# Substitutions in a minibinder against an SRPBCC domain-containing protein

The target was an SRPBCC domain-containing protein from a Planctomycetota bacterium.

Target sequence: MSLTQYTIERKFPVSAERLYRAFVDPGDIKVWYWGDFSKNVEVEQDLRIGGRFSVVTDVSNRKGWGSDQAGMRGMYLVIEPGKKLIHTLHWDAPVGYNEPGMNPLDEVIVVNIEPHGDGSALQYIHMGIPDDGVSAPEHERSVRITMDLLEKHLAK

Starting binder sequence: GETPEELVKKLLKLVYKLVEAANSKNVDSKKVIKLALKAFKVYRELFKSVAGNPERKEFVIKEIQEFKDKHPDVFRGFFILEDLKKATKKQ

All structures and binding effects described here were predicted by computation, and none was measured.

## 1. p.Ala36Tyr, p.Arg44Trp and p.Phe47Leu

With p.Ala36Tyr, p.Arg44Trp and p.Phe47Leu in binder helix 2, binding was predicted to be poorer than at the start. Ala36 had only grazed the target, whereas Tyr36 lay against target Met75, Leu77, Thr88 and Val108 and hydrogen-bonded to Asp106. Position 44 moved from target Met1 to Pro104 and Leu105, and position 47 made no lasting contact either way. Binder Ala22 lost target Leu77, suggesting that added bulk may have displaced helix 1. The starting sequence remained the working design.

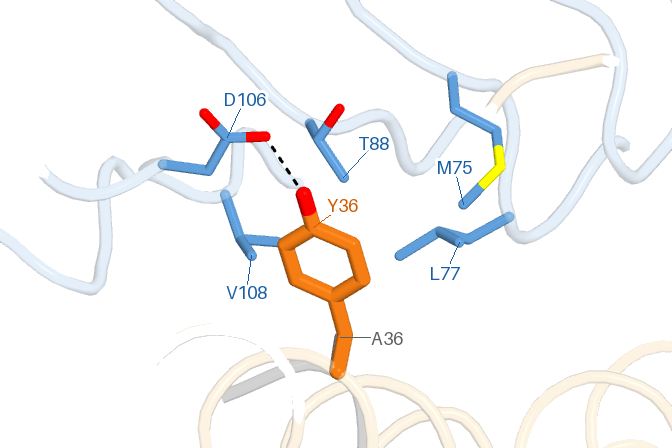
The p.Ala36Tyr site, with the old side chain in gray, the new one in orange and target Met75, Leu77, Thr88, Asp106 and Val108 in blue. The close-ups each come from a single predicted structure, whose polar contacts are dashed; the description keeps to bonds found in a majority of the models.

## 2. p.Ser29Thr, p.Leu37Pro and p.Phe40Ala

After p.Ser29Thr, p.Leu37Pro and p.Phe40Ala in helix 2, modelled binding fell far below that of the working design. Binder Leu37 had rested on target Val108 and Phe40 on target Asp106, while Ser29 was peripheral. The mutant could not be placed reliably and was dropped. Proline, which lacks the amide hydrogen needed for helical hydrogen bonding, may have distorted the helix.

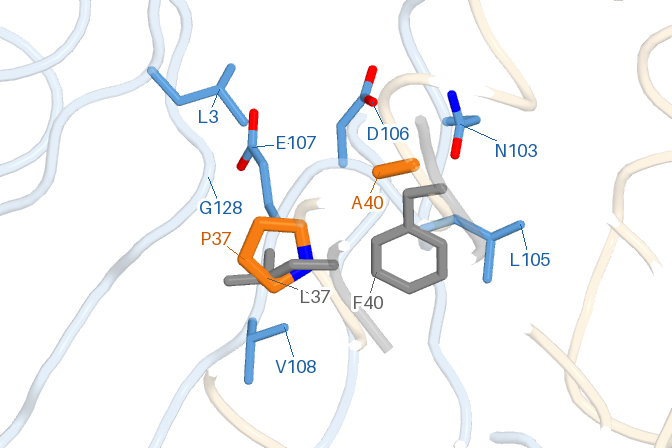
The p.Phe40Ala and p.Leu37Pro sites with target Leu105, Asp106 and Val108.

## 3. p.Asn23Leu, p.Phe40Gly and p.Phe59Tyr

The mutant carrying p.Asn23Leu, p.Phe40Gly and p.Phe59Tyr outperformed the working design in predicted binding. In helix 1, Leu23 made a hydrophobic contact with target Ile49, which asparagine had scarcely reached. Gly40 removed an aromatic ring from beside target Asp106, which gained a salt bridge with binder Arg44. Position 59, in helix 3, stayed off the interface. Either the new packing or the uncovered carboxylate could have helped, and all three substitutions were carried forward.

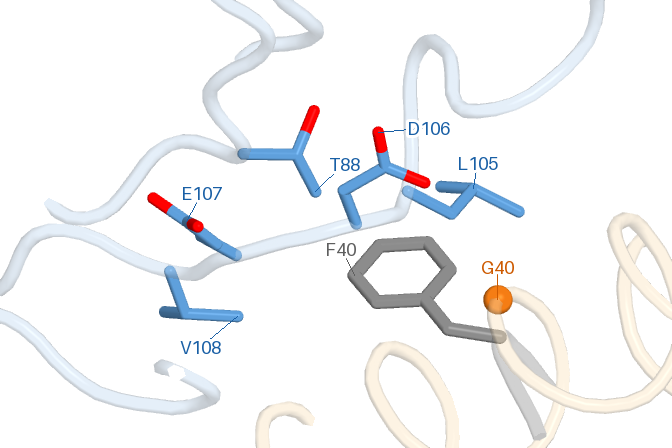
The p.Phe40Gly site with target Thr88, Leu105, Asp106 and Val108.

## 4. p.Arg44Tyr

Against the working design, p.Arg44Tyr in helix 2 won on predicted binding. Arginine had contacted target Met102 and paired with Asp106, whereas tyrosine settled against target Met1 and Leu105. Binder Lys41 gained target Leu3, although binder Tyr43 and Phe78 lost target Asn103 and Leu105, respectively. An aromatic ring apparently suited these nonpolar loop residues enough to offset the lost salt bridge. Tyr44 was retained.

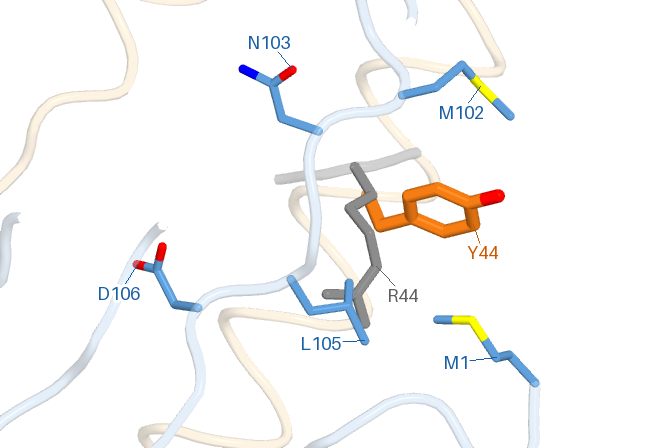
The p.Arg44Tyr site with target Met1, Met102, Leu105 and Asp106.

## 5. p.Phe79Ser

Carrying p.Phe79Ser in helix 4, the binder was predicted to bind worse than the working design. Phenylalanine had covered target Arg52, Arg73 and Gly74, while serine offered a hydrogen bond to Arg73. Binder Arg76 and Phe78 also lost their backbone hydrogen bonds to target Arg52. In this background, the new polar contact seemed insufficient compensation, and Phe79 stayed.

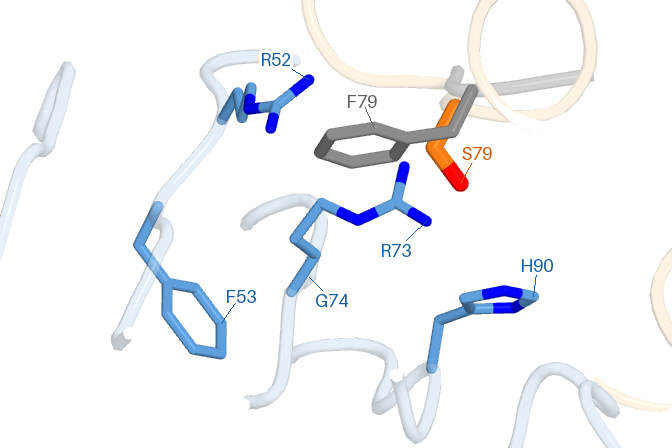
The p.Phe79Ser site with target Arg52, Arg73, Gly74 and His90.

## 6. p.Tyr44Asp, p.Arg76Gln and p.Phe78Tyr

When p.Tyr44Asp, p.Arg76Gln and p.Phe78Tyr were made, expected binding was poorer than the working design's. Asp44 gave up target Met1 and set a charge against the nonpolar Pro104 and Leu105. In the binder loop, Gln76 still touched target Arg48, but Tyr78 lost target Met75, and both positions lost backbone hydrogen bonds to target Arg52. Losses at either site could have been responsible, and none of the substitutions was kept.

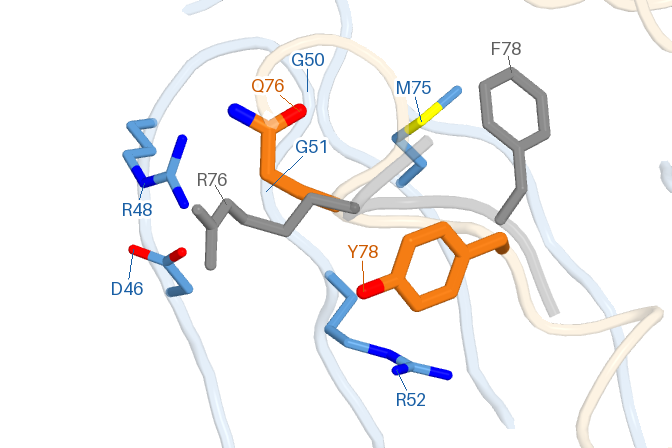
The p.Arg76Gln and p.Phe78Tyr sites with target Arg48, Arg52 and Met75.

## 7. p.Lys41Val

After p.Lys41Val in helix 2, modelled binding moved neither up nor down relative to the working design. Lysine had leaned on target Leu3, whereas the shorter valine only brushed Leu3 and Leu105. That contact therefore appeared to contribute little, and the working design was unchanged.

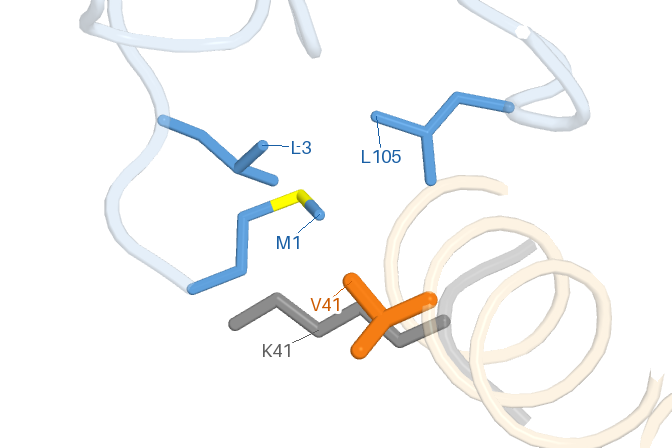
The p.Lys41Val site with target Met1, Leu3 and Leu105.

## 8. p.Leu18Ile, p.Ser29Lys and p.Lys86Arg

The mutant bearing p.Leu18Ile, p.Ser29Lys and p.Lys86Arg roughly matched the working design in predicted binding. Lys29 lay along target Val78, Lys84 and Ile86, which serine had hardly reached, and formed a salt bridge with Glu80. In helix 4, Arg86 paired with target Asp92 but approached the like-charged Arg73. In helix 1, Ile18 largely withdrew from target Met75 and Leu77. Gains and losses may have cancelled, and the mutant was not adopted.

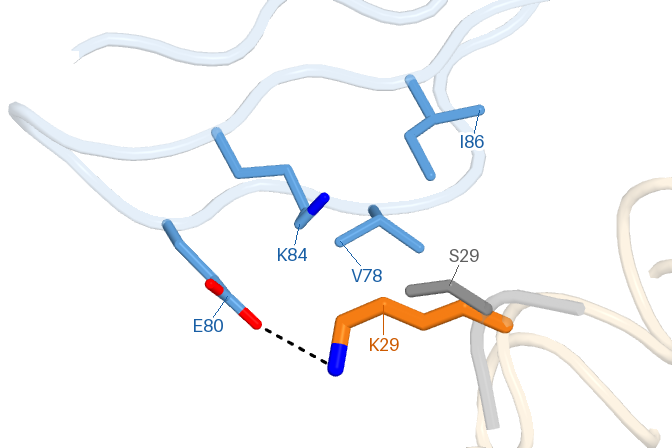
The p.Ser29Lys site with target Val78, Glu80, Lys84 and Ile86.

## 9. p.Lys41Val, p.Tyr43Lys and p.Phe79Ser

Against the working design, the combination of p.Lys41Val, p.Tyr43Lys and p.Phe79Ser came out ahead in predicted binding. In helix 2, Tyr43 had only skimmed target His90, whereas Lys43 formed a salt bridge with target Asp106. Val41 again made little contact. Ser79 touched target Arg73, which gained a salt bridge with binder Glu82, although the binder loop lost its hold on target Arg52 and Met75.

Individually, Val41 had been neutral and Ser79 unfavorable, so Lys43 was the likeliest source of the gain, but cooperation among the substitutions could not be excluded. All three entered the working design.

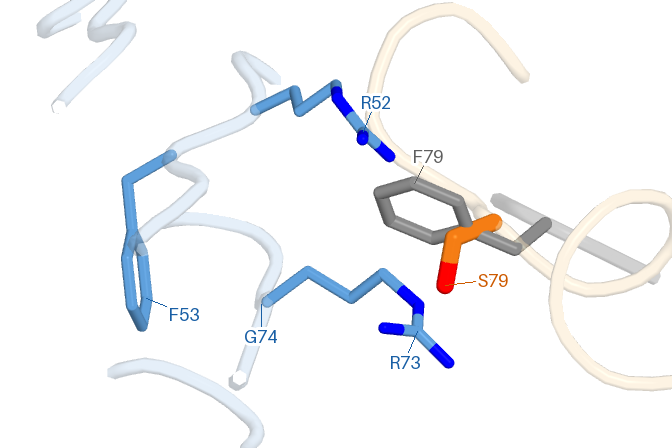
The p.Phe79Ser site with target Arg52, Phe53, Arg73 and Gly74.

## 10. p.Tyr44Ile, p.Phe47Pro and p.Gly77Phe

Carrying p.Tyr44Ile, p.Phe47Pro and p.Gly77Phe, the binder was predicted to bind far worse than the working design. Tyr44 had contacted target Met1, Met102 and Leu105, Phe47 had grazed target Met102, and loop residue Gly77 had shared a backbone hydrogen bond with target Gly50. No dependable arrangement of the mutant complex emerged. Proline may have disrupted helix 2, or phenylalanine may have prevented the loop's close approach. The mutant was discarded.

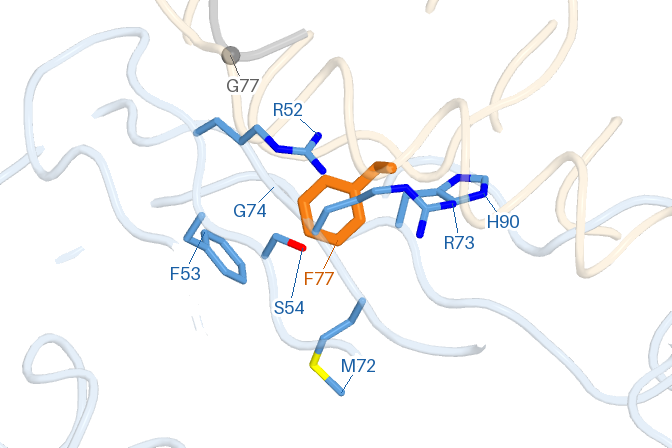
The p.Gly77Phe site, with the mutant superimposed on the earlier design's pose, beside target Arg52, Phe53, Arg73 and Gly74.

## 11. p.Ser29Tyr, p.Lys43Thr and p.Lys86Glu

With p.Ser29Tyr, p.Lys43Thr and p.Lys86Glu, binding was expected to be poorer than that of the working design. Tyr29 spread over target Val78, Lys84 and Ile86 and hydrogen-bonded to Glu80. However, Thr43 and Glu86 made no persistent contacts, forfeiting the lysines' salt bridges to target Asp106 and Asp92, respectively. These losses plausibly outweighed the added packing, and nothing was carried forward.

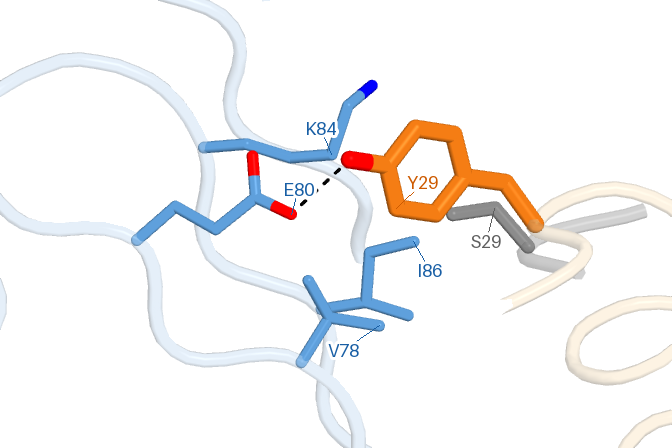
The p.Ser29Tyr site with target Val78, Glu80, Lys84 and Ile86.

## 12. p.Lys48Arg, p.Arg76Leu and p.Ala87Arg

After p.Lys48Arg, p.Arg76Leu and p.Ala87Arg, modelled binding moved downward from the working design. Binder Arg76 had lain against target Arg48 despite their shared charge, and leucine removed most of that contact along with the repulsion. Binder positions 48 (helix 2) and 87 (helix 4) were at most marginal contacts before and after. Weaker loop packing was thus a possible cause, and the mutant was set aside.

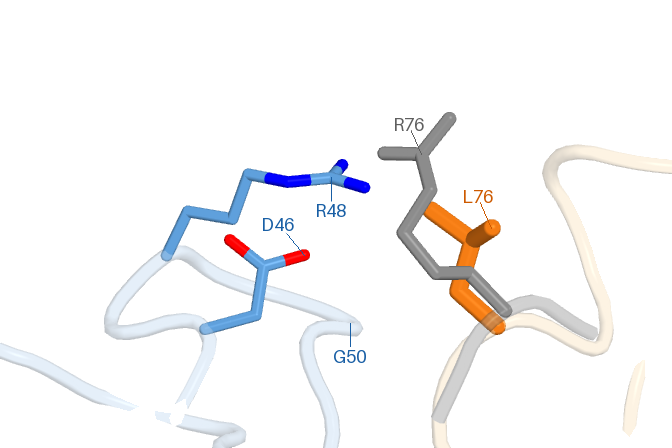
The p.Arg76Leu site with target Asp46, Arg48 and Gly50.

## 13. p.Lys48Tyr, p.Arg76Ser and p.Glu82Ala

The mutant carrying p.Lys48Tyr, p.Arg76Ser and p.Glu82Ala greatly underperformed the working design in predicted binding. Ser76 hydrogen-bonded to target Arg48 and the Gly50 backbone, while binder Tyr48 found no stable partner. In helix 4, Ala82 abolished the glutamate's salt bridges to target Arg52 and Arg73. Removing a countercharge from this basic patch probably mattered, although it was not tested alone. The mutant was rejected.

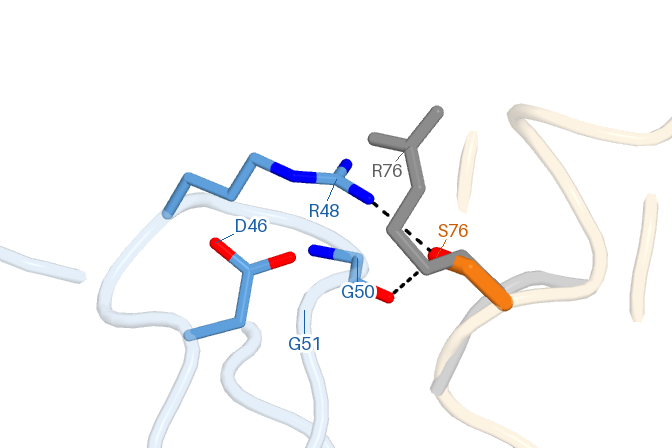
The p.Arg76Ser site with target Asp46, Arg48, Gly50 and Gly51.

## 14. p.Lys86Ile

Against the working design, p.Lys86Ile in helix 4 approximately tied on predicted binding. Lysine had paired with target Asp92 while lying near the positive Arg73. Isoleucine still touched target Asp92 but had neither charge interaction, and binder Arg76 gained a salt bridge to target Asp46. These changes may have balanced, and Lys86 stayed.

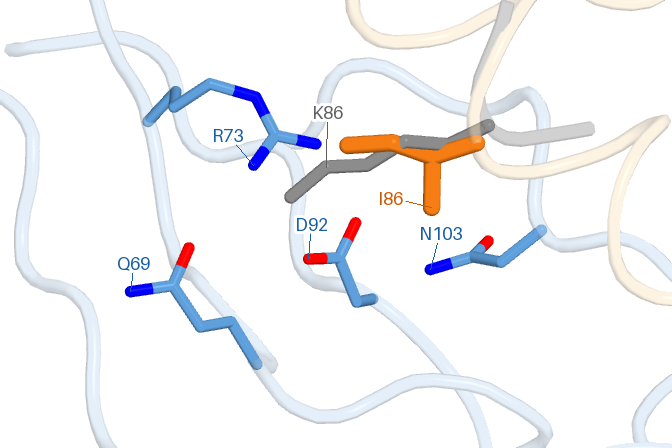
The p.Lys86Ile site with target Arg73 and Asp92.

## 15. p.Arg76Asp, p.Gly77Leu and p.Glu82Lys

Carrying p.Arg76Asp, p.Gly77Leu and p.Glu82Lys, the binder was computed to bind worse than the working design. Asp76 formed a salt bridge with target Arg52, but Leu77 lost the backbone hydrogen bond to target Gly50, and Lys82 disengaged from target Arg52 and Arg73, as expected from its reversed charge. Binder Val19 and Ala22 also lost target Met75 and Leu77. The new ion pair apparently could not compensate, and the working design stood.

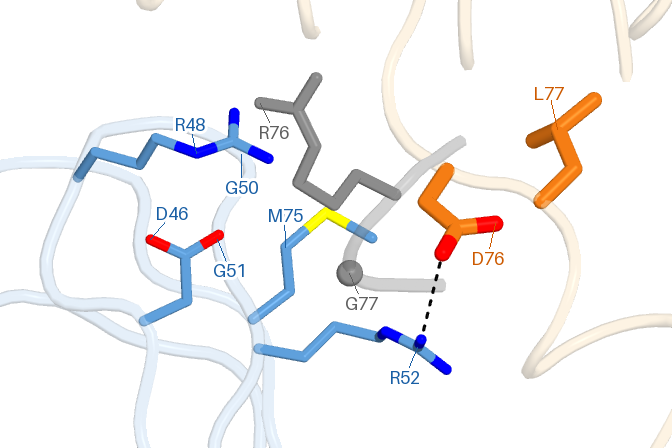
The p.Arg76Asp and p.Gly77Leu sites with target Arg48, Gly50, Arg52 and Met75.

## 16. p.Lys43His

When p.Lys43His was made in helix 2, predicted binding was far poorer than the working design's. Histidine touched target Pro104 and hydrogen-bonded to its backbone, but the salt bridge to target Asp106 disappeared. Because histidine is shorter than lysine and mostly uncharged at neutral pH, this single substitution suggested that a positive charge reaching that aspartate was important. New polar contacts from binder Arg76 and Ser79 did not rescue the mutant, and Lys43 was kept.

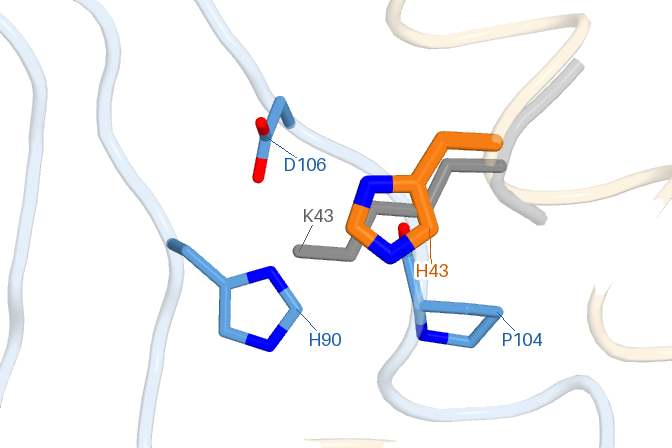
The p.Lys43His site with target His90, Pro104 and Asp106.

## 17. p.Lys48Glu

After p.Lys48Glu in helix 2, modelled binding stayed about level with the working design. Both side chains only glanced off target Met102, so the position seemed too peripheral for charge reversal to matter. The substitution was not retained.

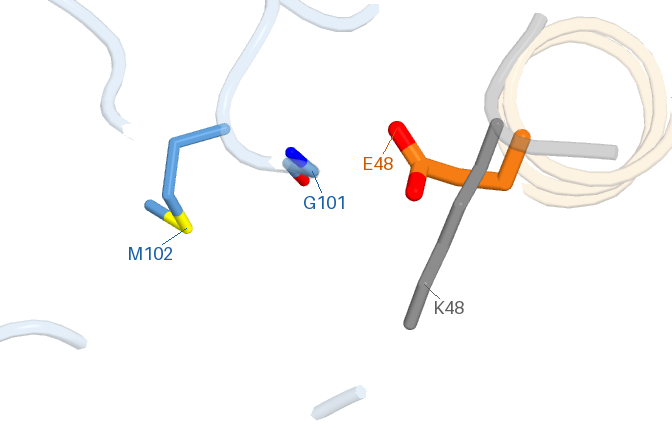
The p.Lys48Glu site with target Gly101 and Met102.

## Resulting design and target preferences

The best design was mutant 9, with this sequence: GETPEELVKKLLKLVYKLVEAALSKNVDSKKVIKLALKAGVVKYELFKSVAGNPERKEYVIKEIQEFKDKHPDVFRGFSILEDLKKATKKQ

It carried p.Asn23Leu, p.Phe40Gly, p.Lys41Val, p.Tyr43Lys, p.Arg44Tyr, p.Phe59Tyr and p.Phe79Ser. Its predicted binding was far better than the starting binder's, and its interface was modelled with confidence.

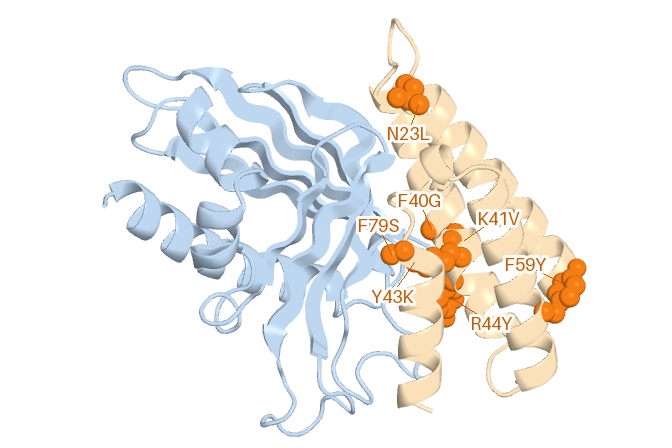
The whole final complex, with the target in pale blue, the binder in pale orange and side chains that differ from the start as orange spheres.

The predictions favored a hydrophobic center bordered by complementary charges. Binder Leu18, Val19, Ala22, Val32, Ile33 and Leu37 covered the target strands at Met75, Leu77, Ile86, Val108, Val110 and Met127, and binder Leu23 extended this surface to target Ile49. Single substitutions most directly supported lysine at binder position 43, facing target Asp106, and tyrosine at 44, against target Met1 and Leu105. Combined substitutions suggested a small residue at 40, glycine at 77 beside target Gly50, and an acidic residue at 82 for target Arg52 and Arg73.

Binder positions 41, 48 and 86 tolerated the single substitutions tried, whereas serine at 79 was favored only in combination. The predictions disfavored every mutant that put proline in helix 2 or replaced binder Lys43, Tyr44, Arg76, Gly77 or Glu82, although most of these changes came with others. Added contacts from larger residues at binder positions 29 and 36 brought no net predicted gain in the combinations tested.